A phenylalanine followed by two prolines marks the site discussed here, on a DUF6318 family protein from an unclassified Dermacoccus. Its ring sits at the end of a strand, facing a largely helical minibinder of 82 residues.

Target sequence: MSRIASGNASSSKTTSAPSSTSSNTNGQSREFVVPDAAKAHTHEGAKAYARFYLETLGSLDRTPRTGVIPKLSTSACTSCAKQEETIASFVKTNKRVETKDFKIGSTTVRPDSTEDSVVVQVRHSDGGATEFTRGKKTANFPPTNSHVEVRTDWDGRSWKVGEQGVVAD

Starting binder: MRVKSFLMKFGLYDGPDELEDELEKIIKNPRKYLKMSEEEFFREMKRILKENGVKLSDKEIRKLVRYLKAFLAENIDVLEEQ

A model of the two together, with the target as the first chain:
Amino acid sequence: MSRIASGNASSSKTTSAPSSTSSNTNGQSREFVVPDAAKAHTHEGAKAYARFYLETLGSLDRTPRTGVIPKLSTSACTSCAKQEETIASFVKTNKRVETKDFKIGSTTVRPDSTEDSVVVQVRHSDGGATEFTRGKKTANFPPTNSHVEVRTDWDGRSWKVGEQGVVAD
Amino acid sequence: MRVKSFLMKFGLYDGPDELEDELEKIIKNPRKYLKMSEEEFFREMKRILKENGVKLSDKEIRKLVRYLKAFLAENIDVLEEQ
């Protein structure tokens, strides 16, 4: 489970916070659509893409589905692949995580970023999360604040996540 | 209950498999680590992270320790049934 993603929202009914717009569209076939703001080849586009990616991870914790993370990331992103493995495990074991009050706070571009490789630093928080396995509570996660990095890489047409991880200091 | 869920919380999912094994040992011995002082747990966690090539500041390691203790306390009954 991605705690970045698990920190997106509190429950599936109220946790449309990161996905509320997608629940207002035609549902399944349009979920995980990259918003227009995240398509610009700019630092602001990269920040929007990183936010979208983190919100998507939260949606995937709540409603696990394989294949989404690989479409949003590069093949070289080992951290993304590990995240996908976690989602695959959730699907296999009928597990999901409901995150309460997920909030993305500040987003900052790290100064050593380039036009084609933008490291976005994100602070986020949540009010805790509940893990369900086959519909039964199997764990409670305390509230947290996290500081993470999402590196977005431009492939000539779009942003993709090239690396994700926790920022020390 | 899987260590992977916890590791994702702290962005540690790209660490070596040996780190996952070490955290599994902690989760499988919740009372041991709940009885440990925060300072003792901090030193143990710092050693584990260092041995596994994970670089976190002392501040982040203390945050992880506090979070781990809270997690163990909140889930003690479930953890001991496994």

All structures and effects described here come from computation, and none from experiment. Each mutant is made from, and compared with, the best design so far, called the reference. Substitutions are always in the binder.

Q: What does Y67W do in the binder's fifth helix?

A: It is predicted to bind better. Tyr67 rests on the target's Pro142 and Thr144 and hydrogen bonds to the Pro142 backbone. Tryptophan keeps all this, reaches Phe141 and bonds to the Pro143 backbone too, so the larger ring probably helps by covering more of this stretch. The mutant becomes the reference.

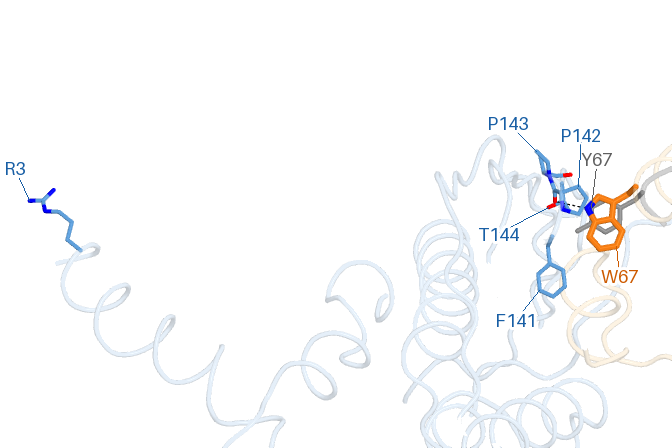
Y67W beside the target's Phe141, Pro142, Pro143 and Thr144, with the old side chain gray, the new one orange and target residues blue. Each close-up shows one of several predicted models, with close polar atoms joined by dashes; some don't hold up in repeat predictions, and the text doesn't count them.

Q: How does the loop substitution L12E fare?

A: The calculation strongly disfavors it. Leu12 only grazes the target's Val166, and the mutant has no reliable pose to inspect. The leucine may support the binder's own fold, or a charge may be poorly tolerated here. Leu12 stays.

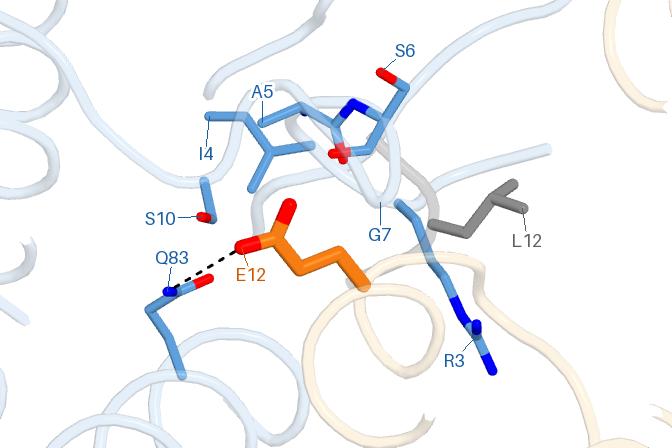
L12E with target residues including Arg3, Ile4, Ala5 and Gln83.

Q: What comes of combining S5T, E60L and W67Y?

A: This mutant outperforms the reference in silico. In the first helix, Thr5 touches the target's Phe141 as serine did. In the fifth, Leu60 replaces a glutamate close to the target's Asp169 and brushes the stretch from Val166 to Asp169. Tyr67 gives up tryptophan's extra contacts. Relief of charge repulsion is a plausible benefit, though no single substitution can be credited. All three carry forward.

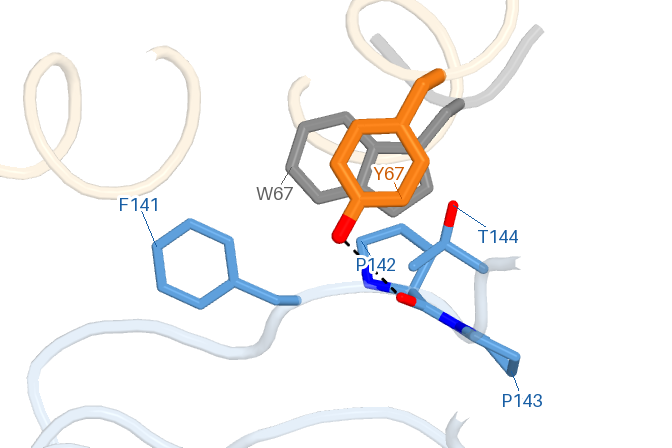
W67Y alongside the target's Phe141, Pro142, Pro143 and Thr144.

Q: And a ring in the first helix, T5Y?

A: Predicted binding is about the same. Tyrosine keeps threonine's contact with the target's Phe141 and adds Val97, but the binder's Met1 and Met8 lose touch with the target's Lys95 and Thr86, respectively. Gains and losses may cancel. Thr5 remains.

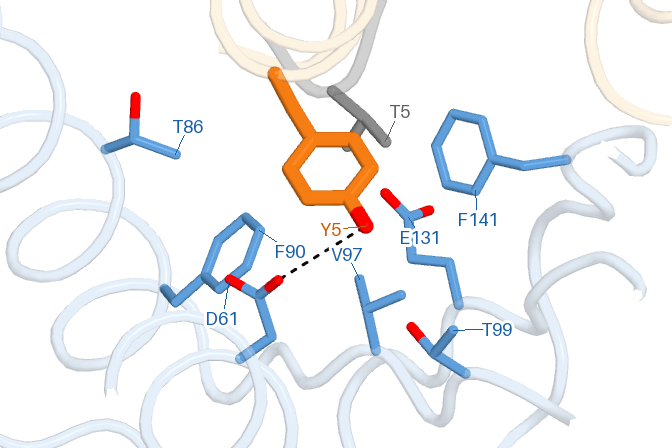
T5Y among target residues including Phe90, Val97, Glu131 and Phe141.

Q: What follows from Y13E, in the loop after the first helix?

A: It is expected to reduce affinity. Tyr13 lies against the target's Ser79, Gln83 and Gln164, whereas glutamate touches Ser79 and Lys82. The binder's Lys9 also loses its salt bridge to the target's Asp126. A broad ring seems to suit this polar surface better than an acid, even with a lysine nearby. Tyr13 is kept.

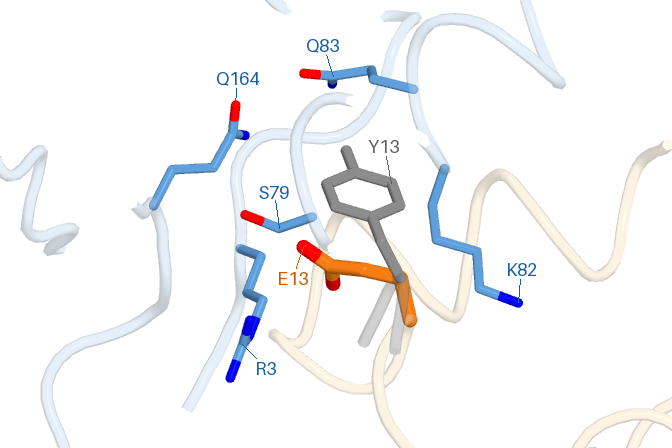
Y13E with the target's Ser79, Lys82, Gln83 and Gln164.

Q: How do L56A, K59F and K63A behave together?

A: They underperform badly in silico, leaving no trustworthy pose. In the reference, loop residue Leu56 and fifth-helix Lys59 only skim the target's Val166 and Asp169, respectively, while Lys63 hydrogen bonds to Asn145. Alanine cannot make that bond, and losing both lysines removes positive charge from the vicinity of an aspartate. Either could matter, as could the smaller side chain at 56. None is retained.

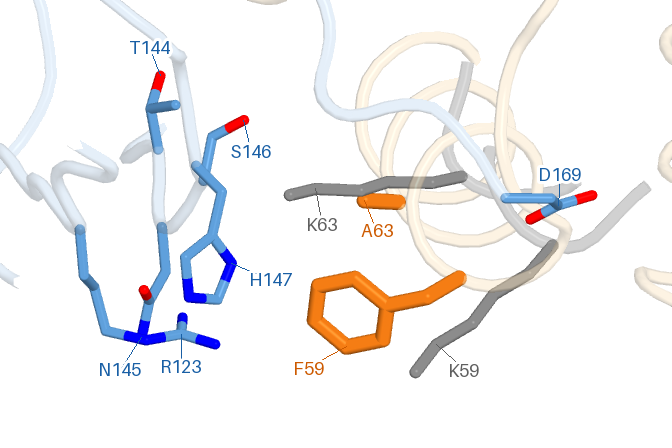
K63A and K59F near the target's Thr144, Asn145, His147 and Asp169.

Q: What is the effect of G15V, in the binder loop that carries Tyr13?

A: It is predicted to bind much better. Its own contacts do not explain why, since glycine and valine alike hardly reach the target's Lys82. Elsewhere, the binder's Met8 gains the target's Asp61 and Val97, and Thr5 gains Glu131, while Met1 and Lys4 lose contacts. Valine may restrict the loop and reseat the first helix. This is the new reference.

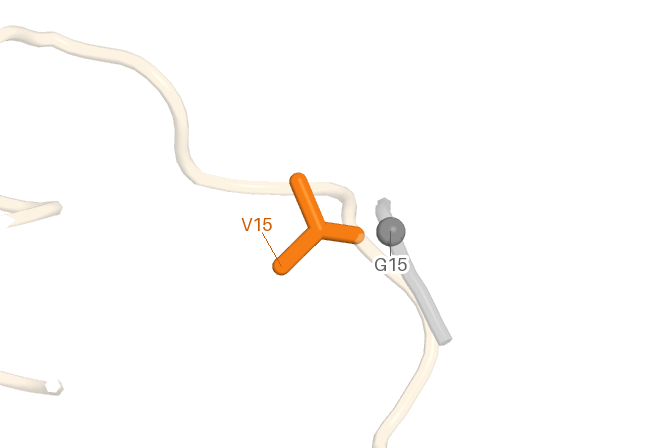
G15V, with no target residue close enough to be drawn.

Q: What about R2P with E74M?

A: The calculation favors the pair. Near the binder's N-terminus, Pro2 keeps arginine's contact with the target's Ala139 but loses its hydrogen bond to the Thr138 backbone. In the fifth helix, Glu74 touched only Pro142, whereas methionine spreads over Asn140, Phe141 and Pro142. A flexible, nonpolar chain plausibly suits that surface, although proline's share is unknown. Both are adopted, even though the binder's Tyr67 loses its bond to the Pro142 backbone.

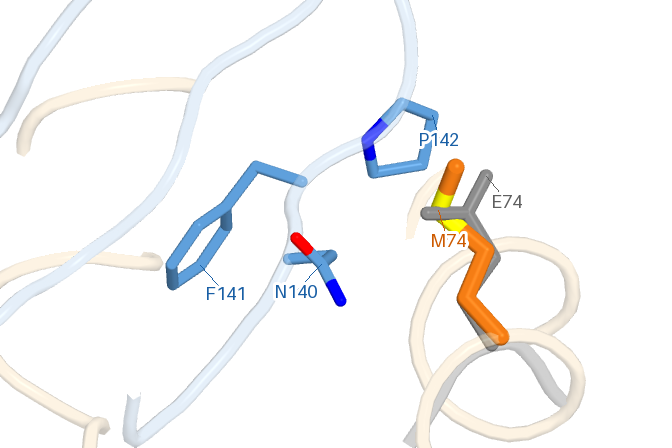
E74M beside the target's Asn140, Phe141 and Pro142.

Q: What happens with N75L, the next position in that helix?

A: The mutant is level with the reference in silico. Asparagine's hydrogen bond to the target's Asn140 backbone disappears, and leucine makes only glancing contact with Thr138. Meanwhile the binder's Val78 settles against Thr138 and Ala139, perhaps compensating. Asn75 stays.

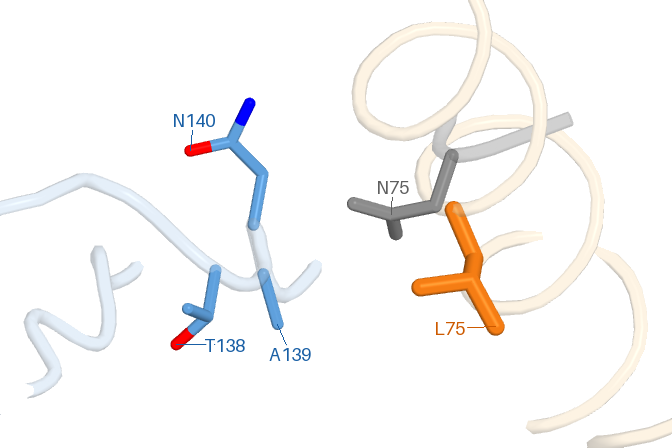
N75L with the target's Thr138, Ala139 and Asn140.

Q: How does the fifth helix respond to F71Y and V78S?

A: The pair is expected to reduce affinity sharply. Tyr71 keeps phenylalanine's contacts with the target's Phe141 and Pro142 and adds Asn140, while Ser78 loses valine's faint touch on Thr138. The binder's Pro2 also leaves the target's Ala139. Burying a hydroxyl without a partner could be costly, but the two substitutions cannot be separated. Both are discarded.

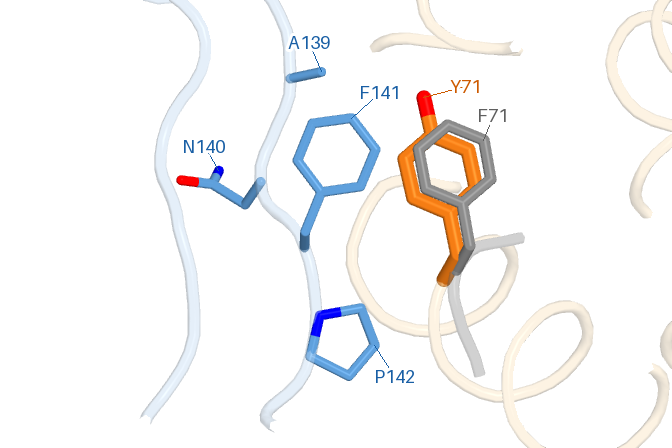
F71Y next to the target's Ala139, Asn140, Phe141 and Pro142.

Q: What do T5S, Y13D and A70K do in combination?

A: Much worse binding is predicted. Ser5 still bonds to the target's Glu131 and touches Phe141, but loses Val97. Asp13 keeps Ser79 while giving up Gln83 and Gln164. Lys70, in the fifth helix, meets Pro142 as alanine did. The lost ring at 13 echoes Y13E and is a reasonable suspect, though any of the three could contribute. The reference is unchanged.

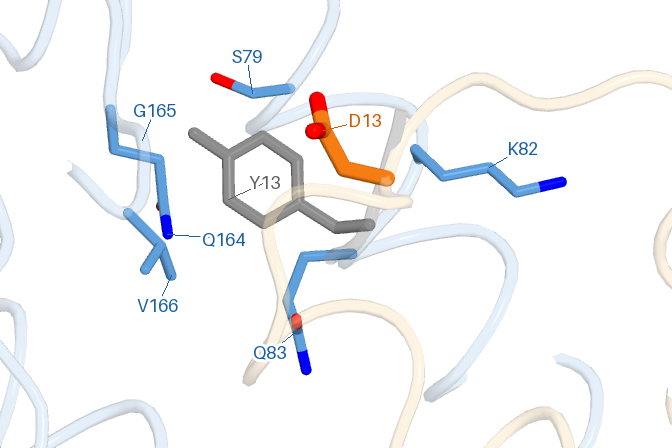
Y13D with target residues including Ser79, Lys82, Gln83 and Gln164.

Q: What about A70I on its own?

A: The calculation shows no real preference. Isoleucine sits on the target's Pro142, just like alanine, and finds no new partner. The extra bulk appears tolerated but unused, so Ala70 remains.

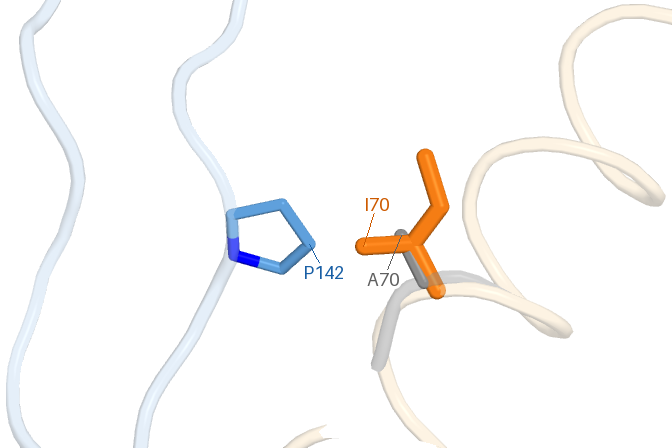
A70I beside the target's Pro142.

Q: Where do K4R and L60F lead?

A: This mutant underperforms in silico. In the first helix, Arg4 gains a hydrogen bond to the target's Thr86, but loses Ser89 and presses against the like-charged Lys82. Leu60 by now lies along the target's Val166, Val167 and Ala168, of which phenylalanine keeps only Val166. Charge repulsion, a poorly fitting ring or both could be responsible. Neither substitution is kept.

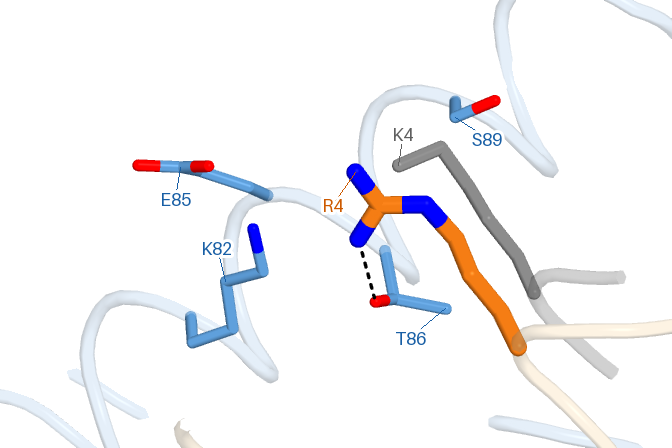
K4R with the target's Lys82, Glu85, Thr86 and Ser89.

Q: How does F71L compare with the reference?

A: It is disfavored by the calculation. Leucine still touches the target's Phe141 and Pro142, but the binder's Phe6 loses Phe141, Met8 loses Val97 and Lys9 loses Ala129, despite some new contacts nearby. The flat ring may fit the target's rings better and help position the first helix. Phe71 is retained.

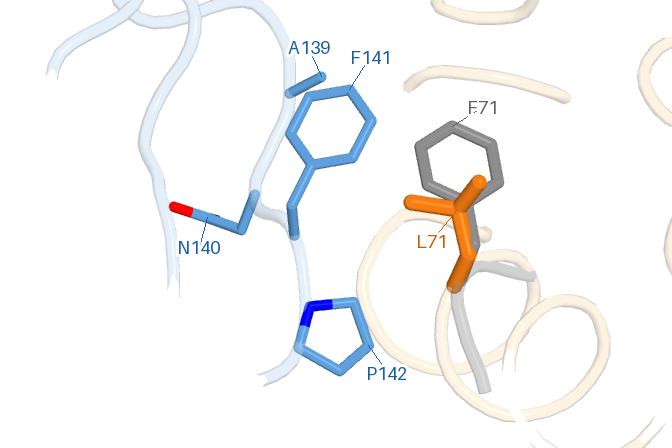
F71L beside the target's Ala139, Asn140, Phe141 and Pro142.

Q: What does V78I do, further along the same helix?

A: Little change in affinity is expected. Isoleucine makes fuller contact with the target's Thr138 than valine, and the binder's Asn75 now rests against Asn140. Such packing at the rim apparently adds little. Val78 stays.

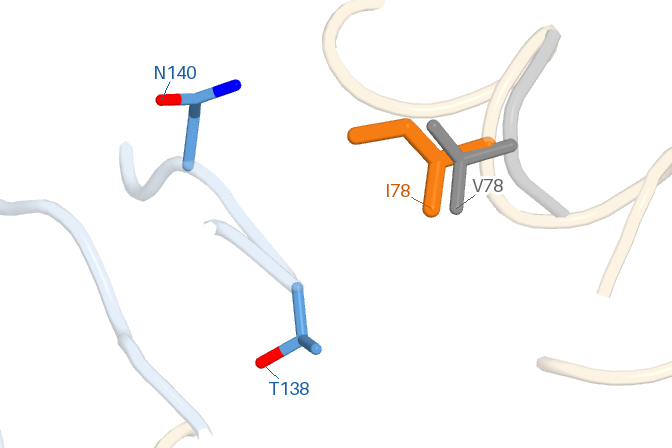
V78I near the target's Thr138 and Asn140.

The best design overall is the reference reached with R2P and E74M, which also carries S5T, G15V and E60L, with Tyr67 restored. It is predicted to bind much better than the starting binder, and its modelled interface is confident.

Final binder: MPVKTFLMKFGLYDVPDELEDELEKIIKNPRKYLKMSEEEFFREMKRILKENGVKLSDKLIRKLVRYLKAFLAMNIDVLEEQ

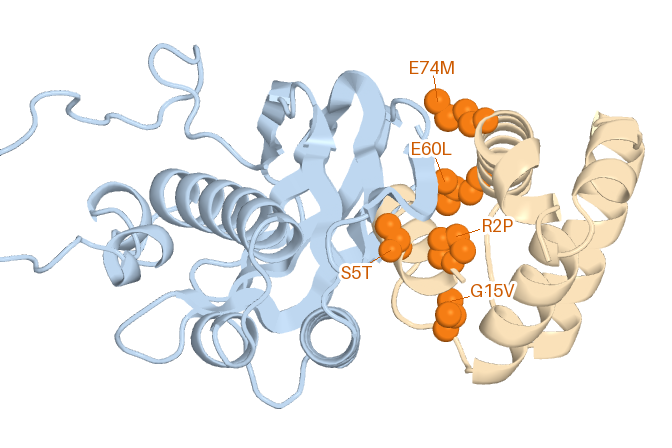
The final complex, with the target pale blue, the binder pale orange and side chains that differ from the start as orange spheres.

So what does this target want? The predictions favor largely nonpolar cover over its Phe141 and Pro142, supplied by the binder's Thr5, Phe6, Tyr67, Phe71 and Met74. Phenylalanine is preferred to leucine at 71, and alanine suffices at 70. At 67, tryptophan is favored in the single substitution, though the best design has tyrosine.

Around that center, the favored binder places Met8 on the target's Phe90 and Val97, Tyr13 across Ser79, Gln83 and Gln164, and Leu60 along Val166 to Ala168. Valine is strongly favored over glycine at binder position 15, probably indirectly. The modelled polar contacts, not tested individually, pair the binder's Lys9 with the target's Asp126, Asp17 and Glu20 with Lys82, and Lys63 with the Asn145 backbone.

The calculations argue against acids at binder positions 12 and 13 and, less certainly, against the combined changes at 56, 59 and 63, at 71 and 78, and at 4 and 60. Extra bulk at 5, 70 or 78 brings no predicted gain.